Mutations in a minibinder against ribosome-binding factor A

The target is bacterial ribosome-binding factor A.

Target sequence: MKASSSRRAVRMGDQIMREVATLLVEEAQDPRLQLVTLSGVRMNANLRIAEIFYTVSGDAEHRRKVQTGLEKASGFLRSHIGRRLKLQFTPELRFVFDDFLEDVVYGKSNSND

Starting binder sequence: QSLETQFELARRALEERGSPELVALVDEILEILAARPKVSSVEDVVAWNEAYRRGRSELRRVYEAQ

A model of the two together, with the target as the first chain:
Amino acid sequence: MKASSSRRAVRMGDQIMREVATLLVEEAQDPRLQLVTLSGVRMNANLRIAEIFYTVSGDAEHRRKVQTGLEKASGFLRSHIGRRLKLQFTPELRFVFDDFLEDVVYGKSNSND
Amino acid sequence: QSLETQFELARRALEERGSPELVALVDEILEILAARPKVSSVEDVVAWNEAYRRGRSELRRVYEAQ
Repeated sequence: MKASSSRRAVRMGDQIMREVATLLVEEAQDPRLQLVTLSGVRMNANLRIAEIFYTVSGDAEHRRKVQTGLEKASGFLRSHIGRRLKLQFTPELRFVFDDFLEDVVYGKSNSND
Repeated sequence: QSLETQFELARRALEERGSPELVALVDEILEILAARPKVSSVEDVVAWNEAYRRGRSELRRVYEAQ
């Protein structure tokens, strides 16, 4: 099975996202991260990066603090995911705020495709 | 602004564009969001997040196909 398979990337991304969601609820010490709701995941072609999309209620300052907290937690999360999923190579976790609804409401101002 | 408010704004925009399939998908997500305060266990929170993710993914898929 080739590493570039879309099916394999989708399965791995889904597994990673489920584990991150579990870890954020069970193990996160920063209470702001317990308010994060994951909305999707995208793996790059070589499976070295998992972009984890998230949403959160709150103002822009709260969103910045959540982003910083997720970045600080990324090493902890990556380590636990590698162990729980028994991955030979654990992808880097990148947390991306999900701006999809802004596109729906206001139209795309900067295409990300 | 809250996620509920964000989806309500999206619903209005999609309704004005005459997109009833997309409006129905947003309404499903609004129901999922309304259920969140009743969910308390770790297992149930994870399952809730899966439902939210699936609804959001389907909405994006249909939106981008149009």

All complexes described here are computer models, and the binding outcomes are predictions drawn from them rather than measurements.

1. The binder mutant Q1M/Q6R/A10V/K38H ranks higher than the starting design and becomes the running best. Where Q6 only grazed the target, R6 lies against target L101 and forms a salt bridge with E102. Also in the binder's first helix, V10 extends alanine's contact with target V104 to L101 and V105. M1 keeps a backbone hydrogen bond to target G58, and position 38 stays clear of the interface. Charge pairing and fuller hydrophobic packing are both plausible contributors.

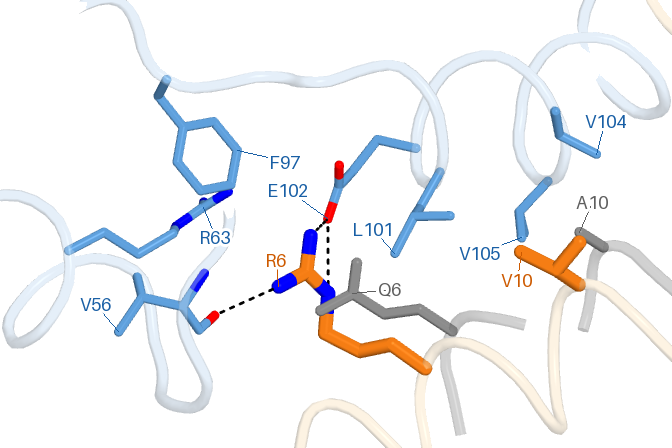
Q6R and A10V near target L101, E102, V104 and V105, with old side chains in gray, new ones in orange and target residues in blue. The close-ups each come from a single predicted structure, whose polar contacts are dashed; the description keeps to bonds found in a majority of the models.

2. F7Y/S57Q is predicted to boost binding greatly and is carried forward. Either ring at position 7 rests against target L101, and neither residue at binder position 57 makes a lasting contact, so the mutated sites do not explain the gain. Elsewhere, binder R6 and R36 gain hydrogen bonds to target T55 and T37 respectively, while others are lost, including that from binder Y52 to T55.

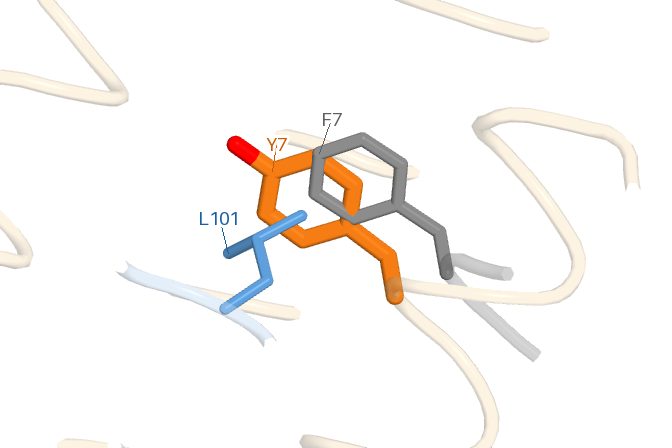
F7Y beside target L101.

3. The calculation disfavors S2A/R6K, and the running best stands. Position 2 remains peripheral. K6 preserves the salt bridge with target E102 and bonds to the V56 backbone, but gives up arginine's contact with L101 and its hydrogen bonds to T55 and the D98 backbone. Positive charge alone may be insufficient here, since arginine's broad guanidinium group can serve more partners at once.

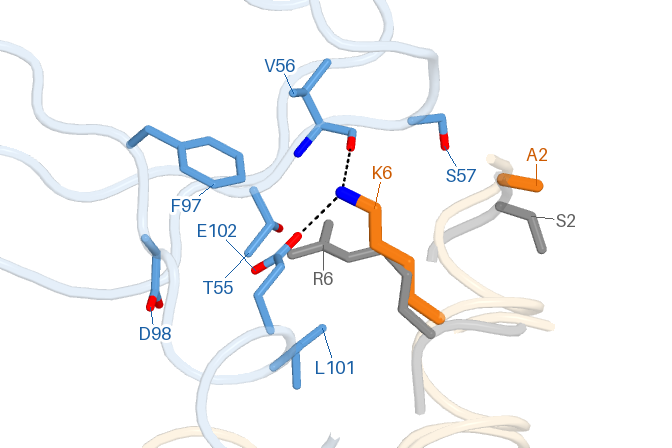
R6K and S2A near target T55, V56, S57, D98, L101 and E102.

4. R36V/N49D ranks far lower than the running best. V36, in the binder's second helix, cannot make arginine's hydrogen bond to target T37. In the third helix, N49 lay against target L38 and bonded to its backbone, whereas D49 only brushes that strand. Aspartate lacks the amide's hydrogen-bond donor, which may account for part of the loss.

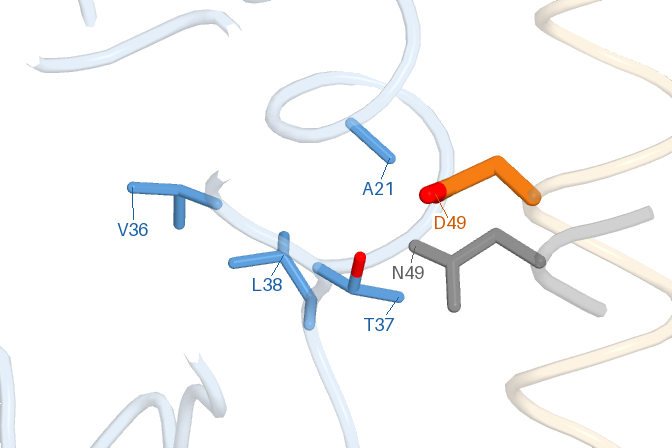
N49D near target A21, V36, T37 and L38.

5. For Y7M/R36A/V42I/R60Y the predicted effect is strongly negative, and the model finds no reliable placement for the binder. The mutations alter residues that touched target L101 (Y7), T37 (R36), T22, V25 and E26 (V42), and F100 (R60). With no trustworthy new contacts to inspect, the loss cannot be traced to any one of them.

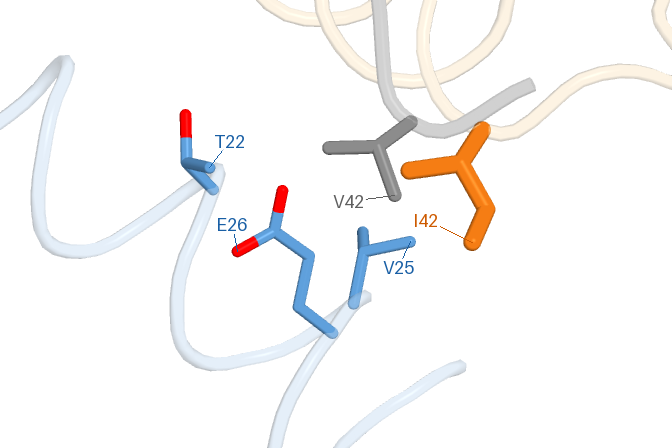
V42I near target T22, V25 and E26.

6. L3F/L9F/E50Q/Y52V is expected to be a much weaker binder. The phenylalanines add contact, F3 reaching beyond target T55 to V56 and S57, and F9 settling against V105. However, Q50 loses glutamate's contact with target R18, and V52 scarcely reaches T37, where tyrosine covered both T37 and S39. The additions to the first helix apparently fail to offset the losses from the third.

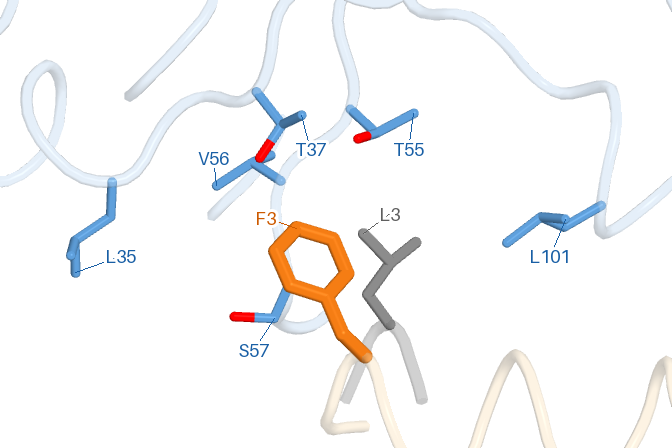
L3F near target T37, T55, V56 and S57.

7. L3K/R6Y/L59M/E64D is predicted to diminish binding sharply. K3 gains hydrogen bonds to target T37 and T55, M59 meets F100 as leucine did, and position 64 stays unengaged. Y6, however, merely leans against target E102, without arginine's salt bridge, hydrogen bonds or contact with L101. That loss is a likely contributor, though it is not tested alone.

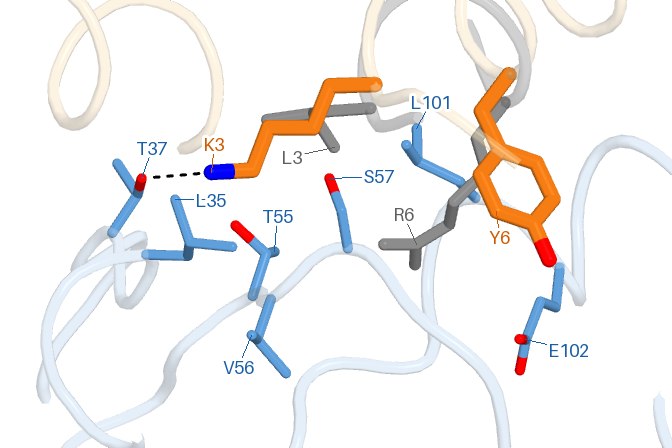
L3K and R6Y near target T37, T55, L101 and E102.

8. R6H/V42L is also strongly disfavored. The shorter, mostly neutral H6 still touches target L101 but makes none of arginine's polar interactions. L42 retains only target E26 from the patch that valine covered, and binder V46 loses contact with A21 and T22, while binder N49 loses its bond to the L38 backbone. The larger leucine may unseat this end of the third helix.

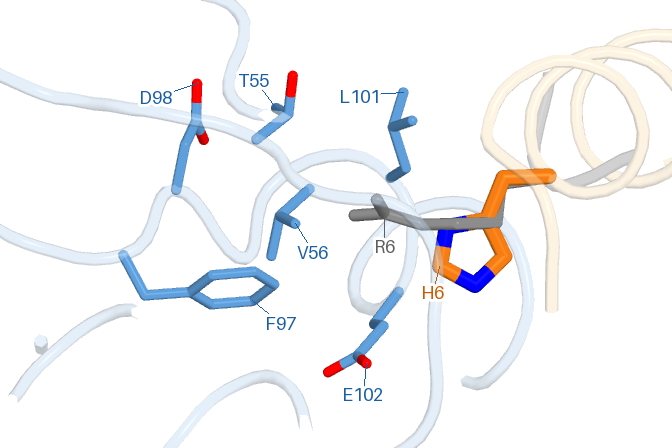
R6H near target T55, D98, L101 and E102.

9. R17E/E50R/R56E/L59E ranks far lower, and no dependable complex emerges. In the running best, binder R17 bonds to the backbone of target V104, E50 touches R18, R56 pairs with D98, and L59 lies against F100. The mutations would bring like charges toward target R18 and D98 and set a carboxylate against an aromatic ring, any of which could be costly.

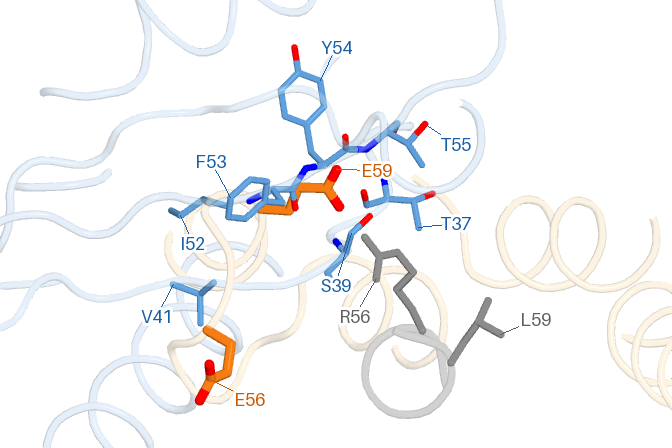
R56E and L59E, with the mutant laid onto the earlier design's pose, shown with target T37, S39, V41 and T55.

10. The predicted effect of R36Y/Y52Q is large and negative. Y36 loses the hydrogen bond to target T37 and only skims L35. Q52 bonds to T37 but no longer covers S39. Nearby, binder W48 loses contact with T37, and binder N49 trades its bond to the L38 backbone for one to T37. New hydrogen bonds seem a poor substitute for the original fit along this strand.

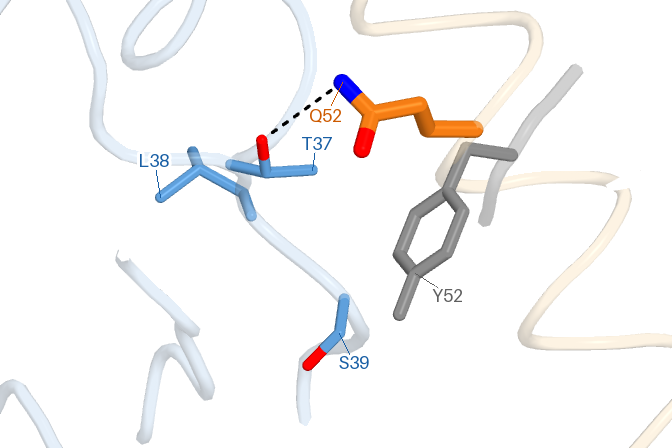
Y52Q near target T37, L38 and S39.

11. R56H/E64D is favored by the calculation and becomes the running best. R56 formed a salt bridge with target D98 and touched F100. H56 holds D98 through a hydrogen bond and nestles against S39, F100 and L101, while binder R60 regains its salt bridge with D98. A compact polar ring may suit this partly hydrophobic site. D64 only grazes target F100, but its contribution cannot be separated from that of H56.

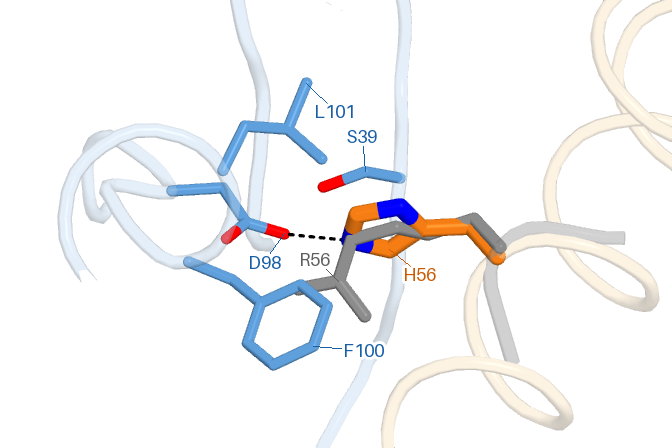
R56H among target S39, D98, F100 and L101.

12. V10L/L59H is expected to bind much more weakly than the new running best. Although larger than valine, L10 touches only target V104 and V105, losing L101. Binder L14 also loses V104, and binder H56 loses L101. H59 still meets target F100, but with a more polar side chain. Together these changes suggest a poorer fit around the target's hydrophobic helix.

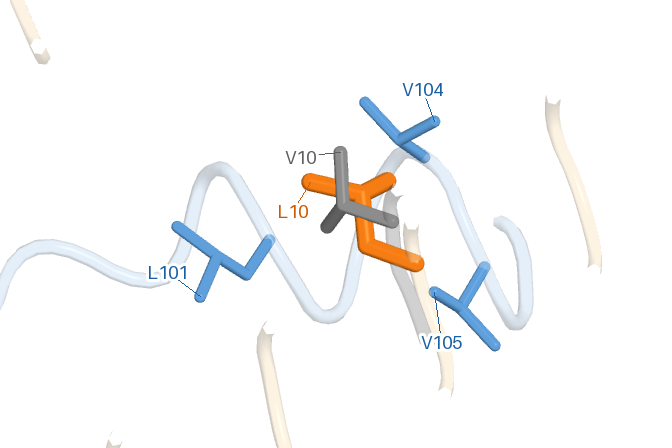
V10L near target L101, V104 and V105.

13. W48Y/N49Y/H56F/R60Q falls far below the running best in the ranking. Y48 largely loses tryptophan's contact with target T37, and Y49 bonds to the backbone of V36 instead of L38. F56 occupies histidine's site but cannot hydrogen-bond to target D98, and Q60 keeps F100 while losing the D98 salt bridge. Weaker strand contacts and an unpartnered aspartate could both contribute.

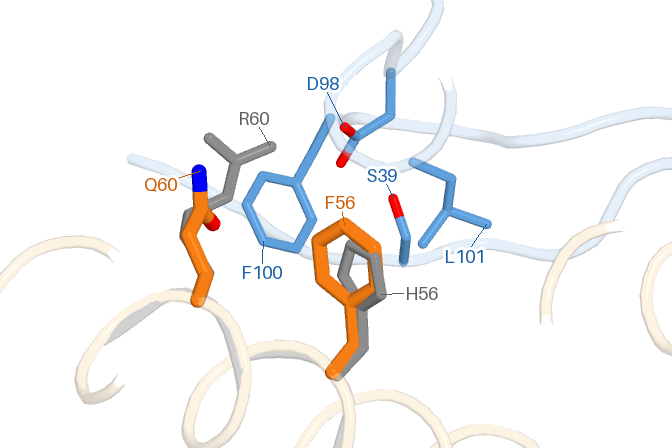
H56F and R60Q near target S39, D98, F100 and L101.

14. The calculation strongly disfavors V42M/N49W/E50K/Y52F. W49 keeps the bond to the target L38 backbone and adds contact with M17 and R18, and F52 covers T37 and S39 as tyrosine did. However, K50 replaces a salt bridge to target R18 with a like-charge approach. M42 loses target T22, and binder V46 loses A21 and T22. Repulsion and a displaced helix are plausible causes.

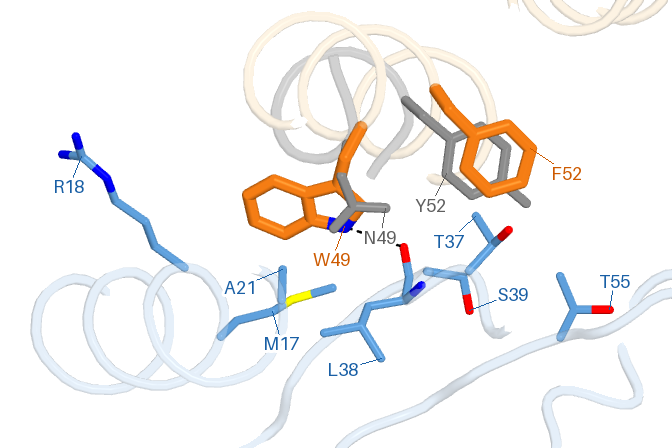
N49W and Y52F near target M17, R18, T37, L38 and S39.

15. Y7F/A47D ranks about level with the running best, which is retained. F7 rests against target L101 just as tyrosine did. D47 adds a salt bridge to target R18, while binder H56 loses contact with L101. The tyrosine hydroxyl may be dispensable, although opposing effects of the two mutations could also cancel.

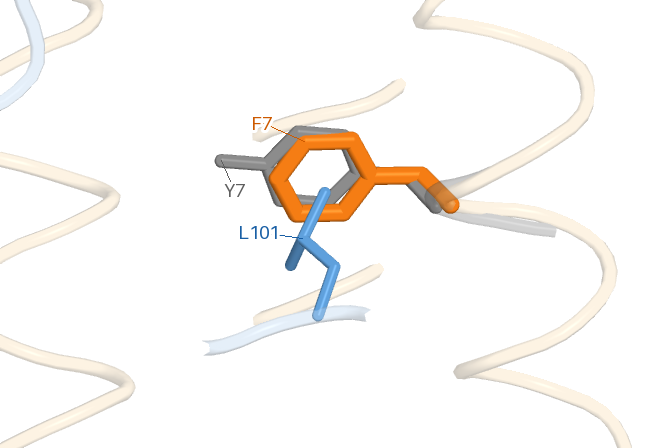
Y7F beside target L101.

16. L9E/L14Y/Y52S/R53S is predicted to diminish binding greatly. Position 9 stays marginal, and Y14 touches target V104 as leucine did. S52 barely reaches target T37, and S53, despite bonding to the L38 backbone, gives up arginine's packing against M17, L38 and S39. The serines probably leave too much of this surface uncovered.

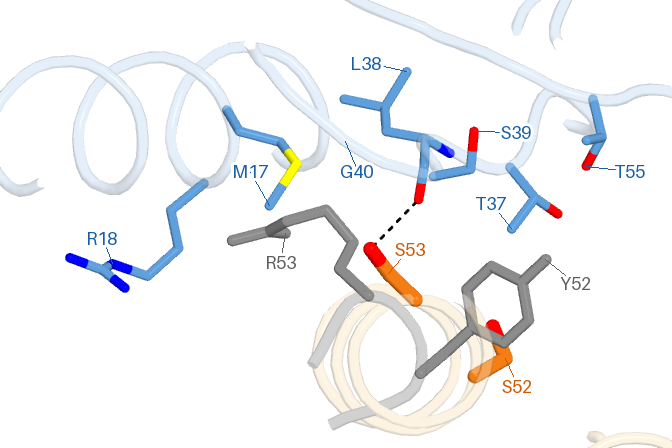
R53S and Y52S near target M17, T37, L38 and S39.

The best design overall is mutant 11, which carries Q1M/Q6R/F7Y/A10V/K38H/R56H/S57Q/E64D relative to the start. It ranks far higher than the starting design, and its interface is modeled with confidence.

Final binder sequence: MSLETRYELVRRALEERGSPELVALVDEILEILAARPHVSSVEDVVAWNEAYRRGHQELRRVYDAQ

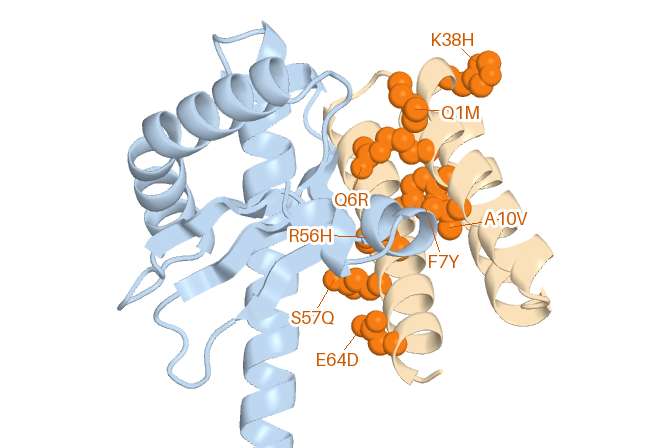
The whole final complex, with the target in pale blue, the binder in pale orange and side chains that differ from the start as orange spheres.

The predictions favor a binder whose first and third helices enclose the target's hydrophobic F100, L101, V104 and V105. The binder covers these with an aromatic ring at position 7, valine at 10, and L14, L59 and Y63. Around this patch, the favored polar residues also provide packing: binder R6 links target T55, L101 and E102, while binder H56 and R60 engage both D98 and F100.

Along the target strand from T37 to S39, the predictions favor large side chains at binder positions 48, 52 and 53, with N49 bonding to the backbone. Against the neighboring target helix they favor compact valines at binder positions 42 and 46, and an acidic residue at 50 facing target R18.

Disfavored mutants include those that replace binder R6, shrink Y52, enlarge V10 or V42, remove the partners of target D98, or bring like charges toward target R18 or D98. Because every mutant combines several mutations, these preferences are inferences from combinations, and none is established for a single residue.